Mutating an antibody Fv against a thiamine-binding protein domain

Thiamine-binding protein domain-containing protein, the target: MNVVNISLQVLPVVEEEMIYPVVDKVIEYIKSTGVKYFVSPMETTMEGDIDILLDIVKKAQDICVKEGAKRVISIVKIDYKPDGVTIDEKMNKYISQ

Starting Fv, numbered sequentially along each chain: VH: QVQLVQSGPEVKKPGTSMKISCKASGFSFTVFLIQWVRQARGQRLEWIGWILAKNGGTNYAQKFQERVTITRDMSTSTAYMELSSLRSEDTAVYYCAAQYWNGVGFAYWGQGTLVTVSS VL: DIQMTQSPSSLSASVGDRVTITCRASQSIAILVNWYQQKPGRAPKLLIYAAFILRSGVPSRFSGSGSGTDFTLTISSLQPEDFATYYCQQSLLFPFTFGQGTKLEIK

Structure prediction before any mutation:
Amino acid sequence: MNVVNISLQVLPVVEEEMIYPVVDKVIEYIKSTGVKYFVSPMETTMEGDIDILLDIVKKAQDICVKEGAKRVISIVKIDYKPDGVTIDEKMNKYISQ
Amino acid sequence: QVQLVQSGPEVKKPGTSMKISCKASGFSFTVFLIQWVRQARGQRLEWIGWILAKNGGTNYAQKFQERVTITRDMSTSTAYMELSSLRSEDTAVYYCAAQYWNGVGFAYWGQGTLVTVSS
Amino acid sequence: DIQMTQSPSSLSASVGDRVTITCRASQSIAILVNWYQQKPGRAPKLLIYAAFILRSGVPSRFSGSGSGTDFTLTISSLQPEDFATYYCQQSLLFPFTFGQGTKLEIK
Repeated sequence: MNVVNISLQVLPVVEEEMIYPVVDKVIEYIKSTGVKYFVSPMETTMEGDIDILLDIVKKAQDICVKEGAKRVISIVKIDYKPDGVTIDEKMNKYISQ
Repeated sequence: QVQLVQSGPEVKKPGTSMKISCKASGFSFTVFLIQWVRQARGQRLEWIGWILAKNGGTNYAQKFQERVTITRDMSTSTAYMELSSLRSEDTAVYYCAAQYWNGVGFAYWGQGTLVTVSS
Repeated sequence: DIQMTQSPSSLSASVGDRVTITCRASQSIAILVNWYQQKPGRAPKLLIYAAFILRSGVPSRFSGSGSGTDFTLTISSLQPEDFATYYCQQSLLFPFTFGQGTKLEIK
């Protein structure tokens, strides 16, 4: 199994005050899936099998709609390497002490 | 309703430091990234860095990394930006701005603080 | 760093004209571009985010389009209050970067 990283940034089209609560529901869903994840201010990075992670992306959009979004825009970045990529390797690039 | 109010203009000598406050009201402080941007006269906006109010985490542009410190005080819903070792090219209007978590753009802006660095 | 290049640097147009301002990114930024309006002595004002989403309260004569590296801001029927400088900004990667601005003069 090749481990990939997928980062997801959802932008639900809702009233401005509802953006954070809706995004928080998406983050809670990602947490509930048991995949390794890291939440940053602009996106959530997930690690695992690419098919599983893409299904999570699809469901994240459905969650936004269920929470009242009339439209959902998702930005997905896939860090694919044939030998695999881990979040720990990428965290060395985000030096925040 | 949502407001960011910045501290007043400053005149500084080279080599000193300045610290600007940015007080938020009319919303929950924890839902925003507080961004810091500057604009020299006639120039484009330049990003300095941000703080996530919820946990105090920061990210700085490399150009400012050695000289900038961004902090916040949760009890007063206030963010601060301090720039040290000031130079004449640091003369600019400094803005704080609030960005909703997850990249909606800089939705609310402070009024700006003019900092003038001259001998 | 991702460079943002606006075109034109300035333009003059009459009330009622259709105005188009372009912004080019030095690499693909998907749709992660924001547009701001700034009047002299004032803070910038967010008009459009995610390339084409109009912020609540912004007049419908403003629209945005584009993806990848090329983006446009359009004002369909210019009004006197639209005299300002317009900036694009990418929000894909730190450091966030702004275009040099397009000054719109109404004549």

The structures and binding effects described here, however plausible, were predicted and never measured.

Carrying heavy Tyr100 to Arg and heavy Trp101 to Phe, the first mutant was predicted to bind worse than the parent sequence, meaning the best design so far. Tyr100 had packed against target Glu16, and Trp101 against target Tyr20, Ile27, Val39 and Pro41. Arginine might have been expected to suit a glutamate, but no reliable complex emerged, and the pair was dropped.

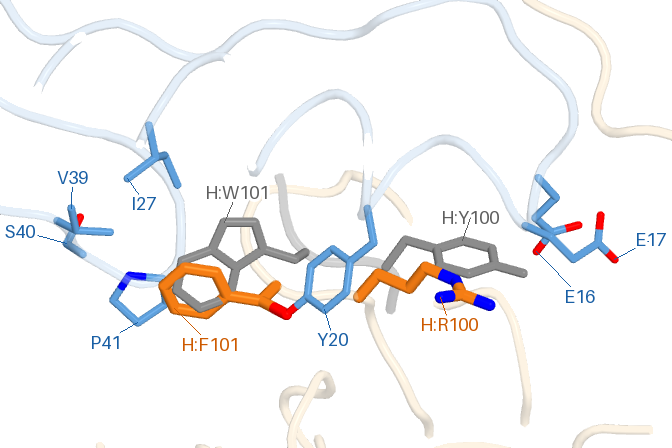
Heavy Tyr100 to Arg and Trp101 to Phe near target Glu16, Tyr20 and Pro41, with old side chains gray, new ones orange and target residues blue. In every panel, a dashed line is a polar contact in that particular model; the discussion ignores those that don't recur across predictions.

Against the parent sequence, heavy Val31 to Ile and Leu33 to Ile, with light Arg55 to His and Leu92 to Gln, left predicted binding about the same. Heavy Ile31 still met target Tyr20, and heavy Ile33 added target Met42 to its contact with Pro41. Light His55 gave up the salt bridge to target Glu16, while light Gln92, like the leucine, only grazed target Lys77. Gains and losses may have cancelled, and none of the mutations was kept.

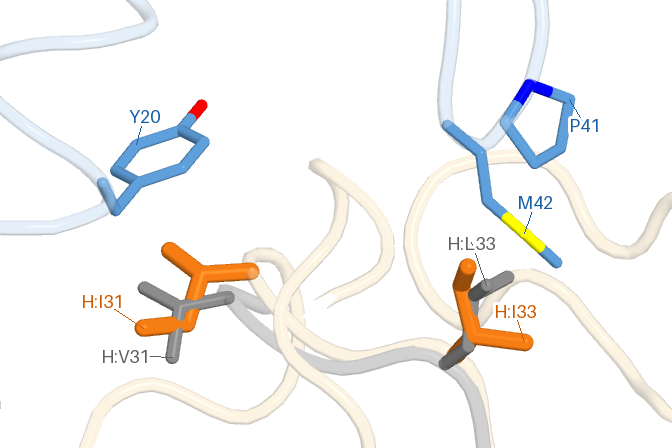
Heavy Val31 to Ile and Leu33 to Ile beside target Tyr20, Pro41 and Met42.

Modelling indicated that light Leu32 to Thr and light Tyr49 to His weakened the interface. Leu32, in CDR-L1, had rested on target Ile75, while framework Tyr49 had no steady contact. A shorter, more polar threonine would plausibly cover that hydrophobic strand residue less well, but the mutant could not be placed with confidence and was set aside.

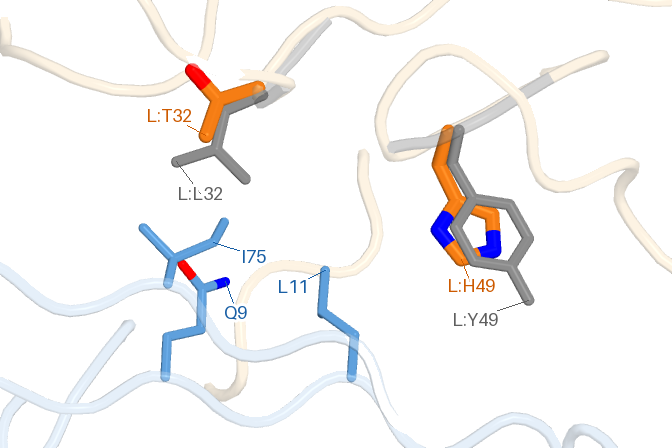
Light Leu32 to Thr and Tyr49 to His with target Gln9, Leu11 and Ile75.

With heavy Leu33 to Met and heavy Gly103 to Thr, the Fv was impaired in predicted binding. Leu33 had packed against target Pro41, and Gly103 lay just within reach of target Gln9 and Met42. A branched residue in place of glycine may have crowded or strained CDR-H3, though no dependable structure was available to show it. Both were discarded.

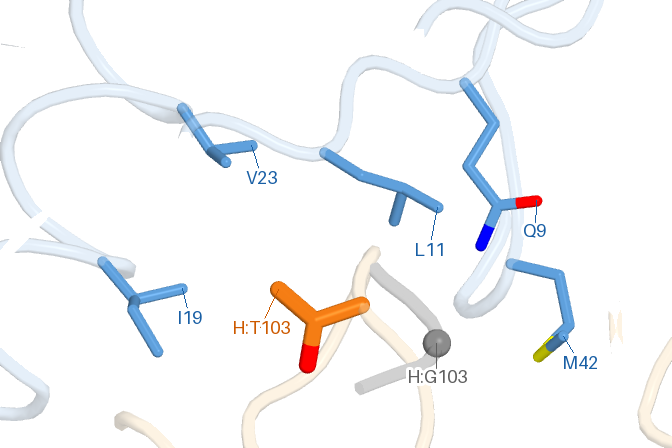
Heavy Gly103 to Thr among target Gln9, Leu11, Ile19 and Met42.

Heavy Trp101 to Phe, this time with light Leu32 to Ile, was predicted to leave binding essentially unchanged. Phe101 held on to target Tyr20, Val39 and Pro41, trading Ile27 for Ser40, and light Ile32 still covered target Ile75. The parent sequence stayed. Since phenylalanine was tolerated here, heavy Arg100 became the likelier cause of the first mutant's decline.

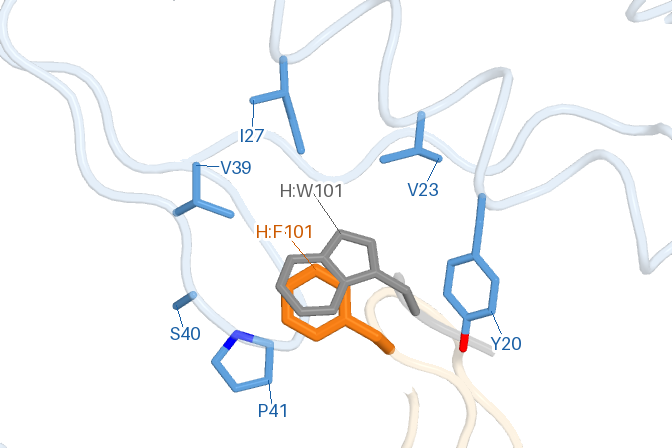
Heavy Trp101 to Phe with target Tyr20, Ile27, Val39, Ser40 and Pro41.

In the model, heavy Asn102 to Leu, Val104 to Pro and Tyr108 to Phe, together with light Ser91 to Ala, weakened the interface. Heavy Asn102 had hydrogen-bonded to the backbone of target Val10, Val104 had packed against target Ile19, and Tyr108 had hydrogen-bonded to target Glu16. Light Ser91 only brushed target Met42. The set removed polar groups and put a rigid proline into CDR-H3, either of which could explain the lack of a credible complex. It was not retained.

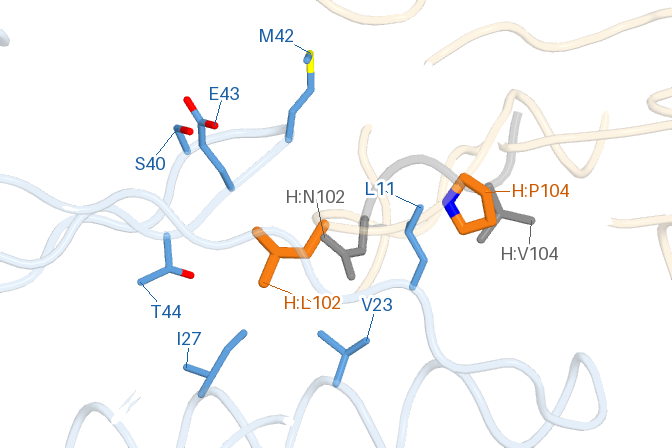
Heavy Asn102 to Leu and Val104 to Pro near target Leu11, Val23 and Met42.

A mutant bearing heavy Thr58 to Ser and light Tyr49 to Met, Arg55 to Gln and Leu92 to Ser was computed to bind worse and was dropped. Of the original residues, only light Arg55 had a firm contact, its salt bridge with target Glu16. The new complex was too uncertain to read, and because histidine had been tolerated at that position, the lost charge alone was not a sufficient explanation.

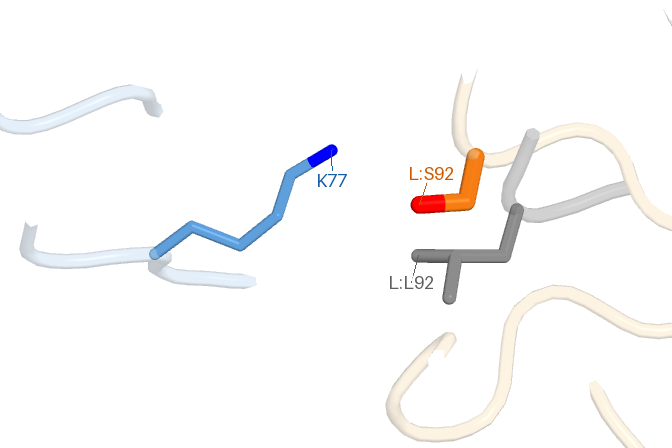
Light Leu92 to Ser beside target Lys77.

Relative to the parent sequence, heavy Leu33 to Phe and Thr58 to Phe, with light Leu92 to Tyr and Phe94 to Tyr, gave a similar predicted binder. Heavy Phe33 spanned target Ser40 and Pro41, heavy Phe58 reached target Ser96, and light Tyr92 and Tyr94 settled against target Lys77 and Met42, respectively. Meanwhile heavy Asn102 lost its hold on target Val10 and Val23. The added aromatic packing may merely have offset that loss, and the parent sequence remained.

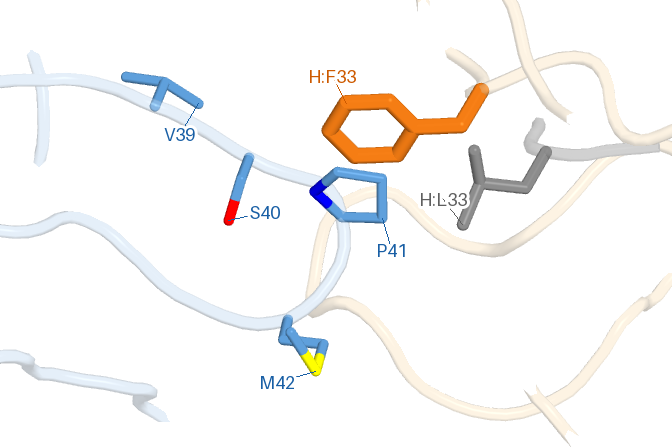
Heavy Leu33 to Phe beside target Val39, Ser40, Pro41 and Met42.

The model suggested that heavy Trp101 to Ile and heavy Ala107 to Ser strengthened the interface. Ile101 kept only target Tyr20 from the tryptophan's broad footprint, while Ser107 gave target Glu16 a hydrogen bond that alanine could not. Heavy Lys54 also bonded to target Tyr20 and heavy Tyr100 reached target Glu17, although contacts with target Val10 and Ile19 were lost. The Fv seemed to have resettled against the helix carrying these glutamates. Both mutations entered the parent sequence, their separate shares unknown.

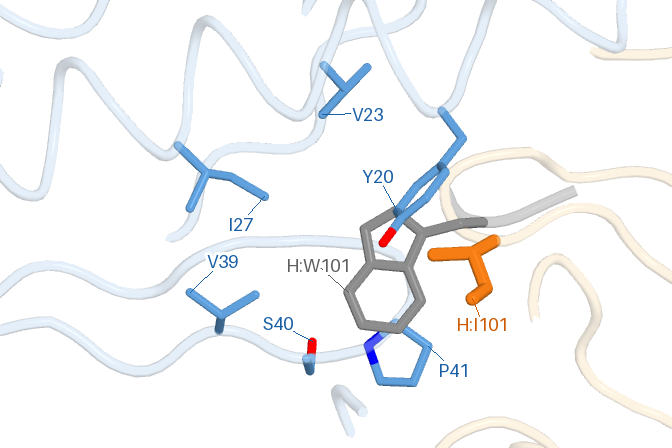
Heavy Trp101 to Ile with target Tyr20, Val23, Ile27 and Pro41.

Carrying heavy Gly103 to Ser alone, the Fv was greatly impaired in predicted binding. The glycine had sat at the fringe of target Gln9, Ile19 and Met42, and the mutant had no trustworthy placement. With its neighbors as they then were, this CDR-H3 position may have needed glycine's small size or flexibility. Glycine stayed.

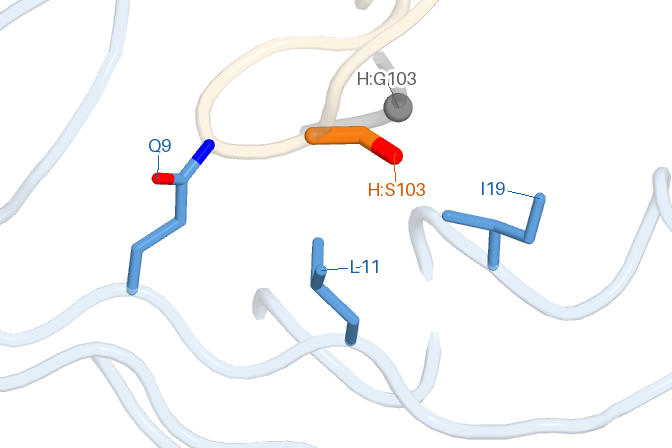
Heavy Gly103 to Ser near target Gln9, Leu11 and Ile19.

Against the same parent sequence, heavy Asn102 to Ala and Gly103 to Ser, with light Ala30 to Ile and Phe94 to Tyr, made a better predicted binder. Heavy Ala102 preserved both the packing on target Val23 and the backbone hydrogen bond to target Pro41, which requires no particular side chain. Light Ile30 newly reached target Ile75, a good hydrophobic match, and light Tyr94 stayed on target Met42. Heavy Ser103 made only glancing contacts. Shrinking its neighbor may have made room for it, but this was not tested separately. All four were carried forward.

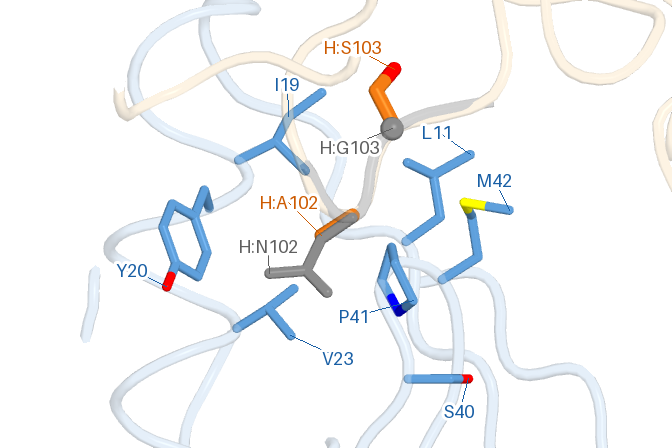
Heavy Asn102 to Ala and Gly103 to Ser among target Leu11, Ile19, Val23, Pro41 and Met42.

Modelling indicated that heavy Gln99 to Met strengthened the interface. The glutamine, in CDR-H3, had scarcely reached target Met42, whereas methionine packed against it. A flexible, nonpolar chain of similar length probably suited this hydrophobic loop residue better than an amide did. Met99 joined the parent sequence.

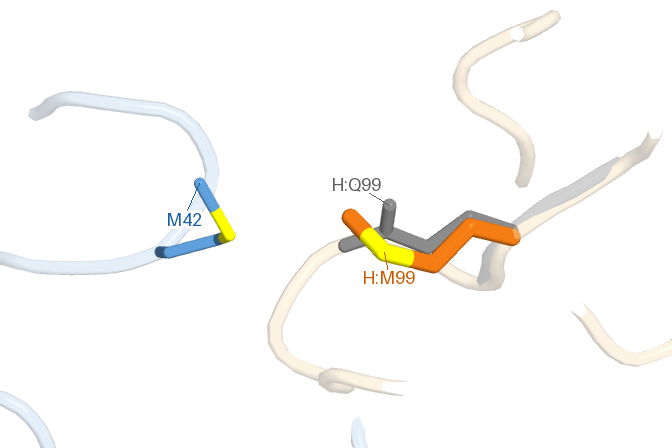
Heavy Gln99 to Met beside target Met42.

With heavy Ser103 to Asn and Ser107 to Gly, plus light Ile31 to Asn and Leu92 to Tyr, predicted binding was severely impaired. The set removed the heavy Ser107 hydroxyl that bonded to target Glu16, made light Ile31 polar where it had covered target Ile73, and enlarged heavy residue 103. Light Leu92 had made no steady contact. No convincing complex formed to separate these effects, and the mutant was discarded.

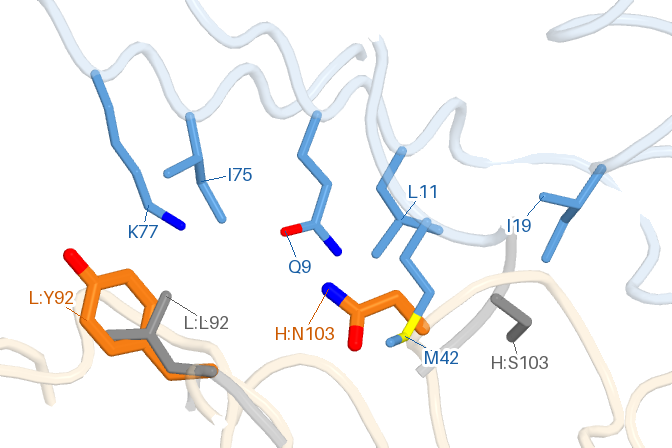
Heavy Ser103 to Asn and light Leu92 to Tyr, overlaid on the parent sequence's pose, with target Leu11, Ile19, Met42 and Lys77.

Heavy Tyr100 to His and light Tyr94 to Trp were predicted to leave the Fv a much poorer binder. Heavy Tyr100 had lain along target Glu16 and Glu17, and light Tyr94 against target Met42. Histidine may have covered too little of the helix, or tryptophan may have been too bulky, but the placement was too doubtful to tell. Both tyrosines stayed.

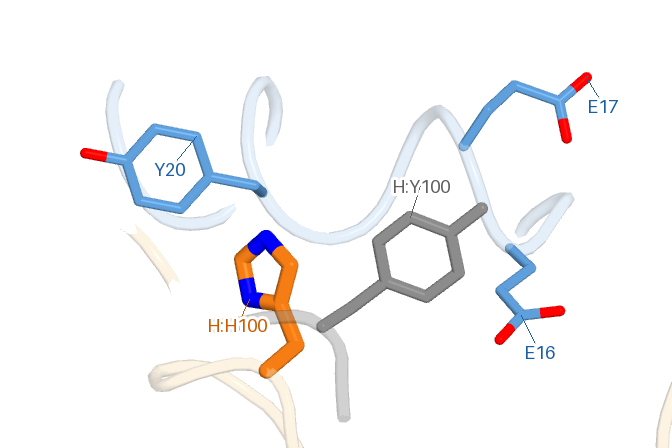
Heavy Tyr100 to His with target Glu16, Glu17 and Tyr20.

In the model, heavy Met99 to Trp sharply weakened the interface. Methionine's packing on target Met42 gave way to no reliable bound arrangement. Taken with the earlier glutamine, this suggested a space that rewarded a slim hydrophobic chain but could not hold a large, rigid ring. Methionine was retained.

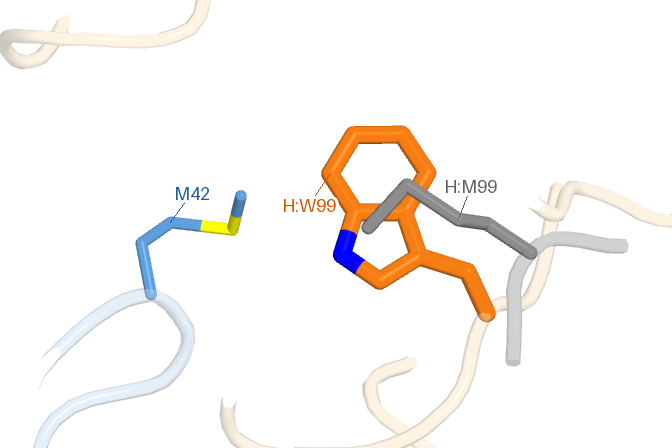
Heavy Met99 to Trp beside target Met42.

Carrying heavy Ser107 to Ala, a return to the starting residue, the Fv fell far below the parent sequence in predicted binding. The hydrogen bond to target Glu16 disappeared, leaving only a faint contact. Heavy Phe27 picked up target Glu17, but light Ile30 came off target Ile75. This single change implied that the hydroxyl mattered, perhaps by setting the angle of the whole Fv. Serine was kept.

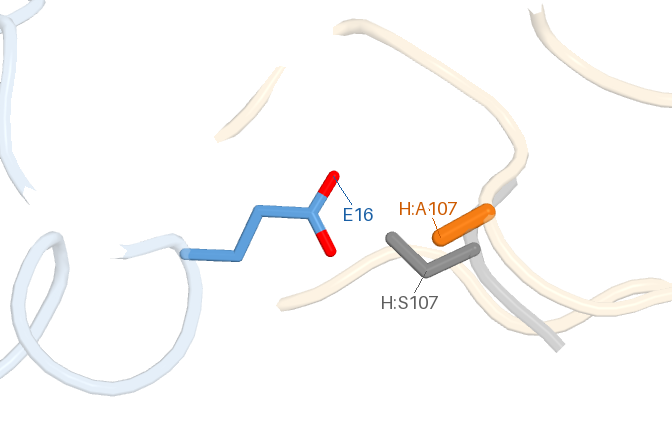
Heavy Ser107 to Ala beside target Glu16.

Against the parent sequence, heavy Trp50 to Ser and light Ile31 to Arg, Ile53 to Ser and Arg55 to Asn produced a far poorer predicted binder. Heavy Trp50 had packed against target Pro41, light Ile31 had covered target Ile73 with light Ile53 at its edge, and light Arg55 had paired with target Glu16. Light Arg31 would also have brought positive charge near target Arg71. With so much altered and no dependable complex, no single cause stood out. None was adopted.

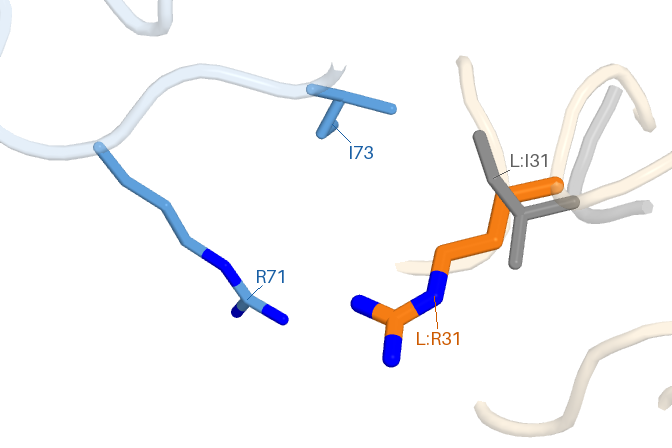
Light Ile31 to Arg, overlaid on the parent sequence's pose, with target Arg71 and Ile73.

The model suggested that heavy Val104 to Leu and light Tyr94 to Phe greatly weakened the interface, and neither was kept. Heavy Val104 had only skimmed target Gln9 and Leu11, while light Tyr94 had packed against target Met42. The mutant could not be confidently positioned. Earlier designs had accommodated light Phe94, which cast more suspicion on the longer leucine, although the contacts did not explain so large a drop.

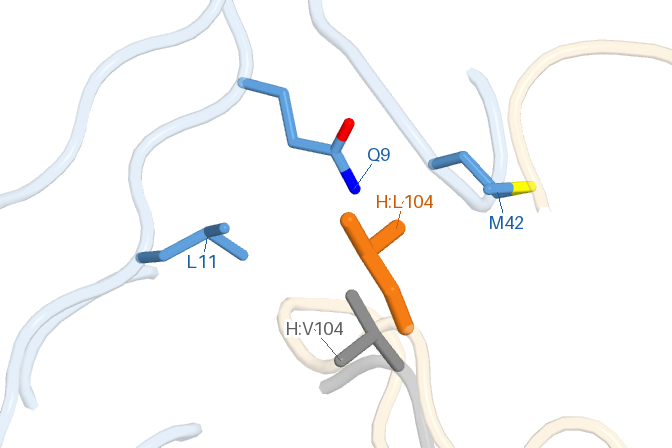
Heavy Val104 to Leu near target Gln9, Leu11 and Met42.

The best design carried heavy Gln99 to Met, Trp101 to Ile, Asn102 to Ala, Gly103 to Ser and Ala107 to Ser, with light Ala30 to Ile and Phe94 to Tyr. It was predicted to bind far better than the starting Fv, although confidence in its interface was only moderate.

Final Fv: VH: QVQLVQSGPEVKKPGTSMKISCKASGFSFTVFLIQWVRQARGQRLEWIGWILAKNGGTNYAQKFQERVTITRDMSTSTAYMELSSLRSEDTAVYYCAAMYIASVGFSYWGQGTLVTVSS VL: DIQMTQSPSSLSASVGDRVTITCRASQSIIILVNWYQQKPGRAPKLLIYAAFILRSGVPSRFSGSGSGTDFTLTISSLQPEDFATYYCQQSLLYPFTFGQGTKLEIK

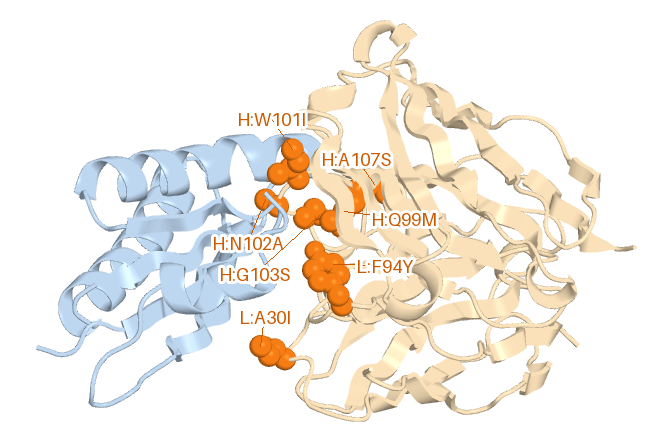
The whole final complex, with the target pale blue, the Fv pale orange and side chains that differ from the start as orange spheres.

On the target's helix, the predictions favored a hydrogen-bond donor for Glu16, most clearly heavy Ser107, accompanied by the light Arg55 salt bridge and packing from heavy Tyr100 and light Tyr49. Target Tyr20 was served by hydrophobic heavy Ile101 and a hydrogen bond from heavy Lys54. Small heavy Ala102 sufficed against target Val23 while its backbone bonded to target Pro41.

Elsewhere they favored hydrophobic cover. In the target's loop, Pro41 took heavy Leu33 and Trp50, and Met42 took slender heavy Met99 along with light Tyr94 and Phe96. On its strands, Ile73 and Ile75 took aliphatic light Ile30, Ile31 and Leu32, with light Phe52 across target Arg71 and Ile73.

The predictions argued most directly against losing the hydroxyl at heavy 107, placing tryptophan at heavy 99, or introducing serine at heavy 103 without accompanying changes. Less certainly, since these came in combinations, they disfavored replacing heavy Tyr100, adding bulk at heavy 102 to 104, and setting polar residues against target Ile73 and Ile75.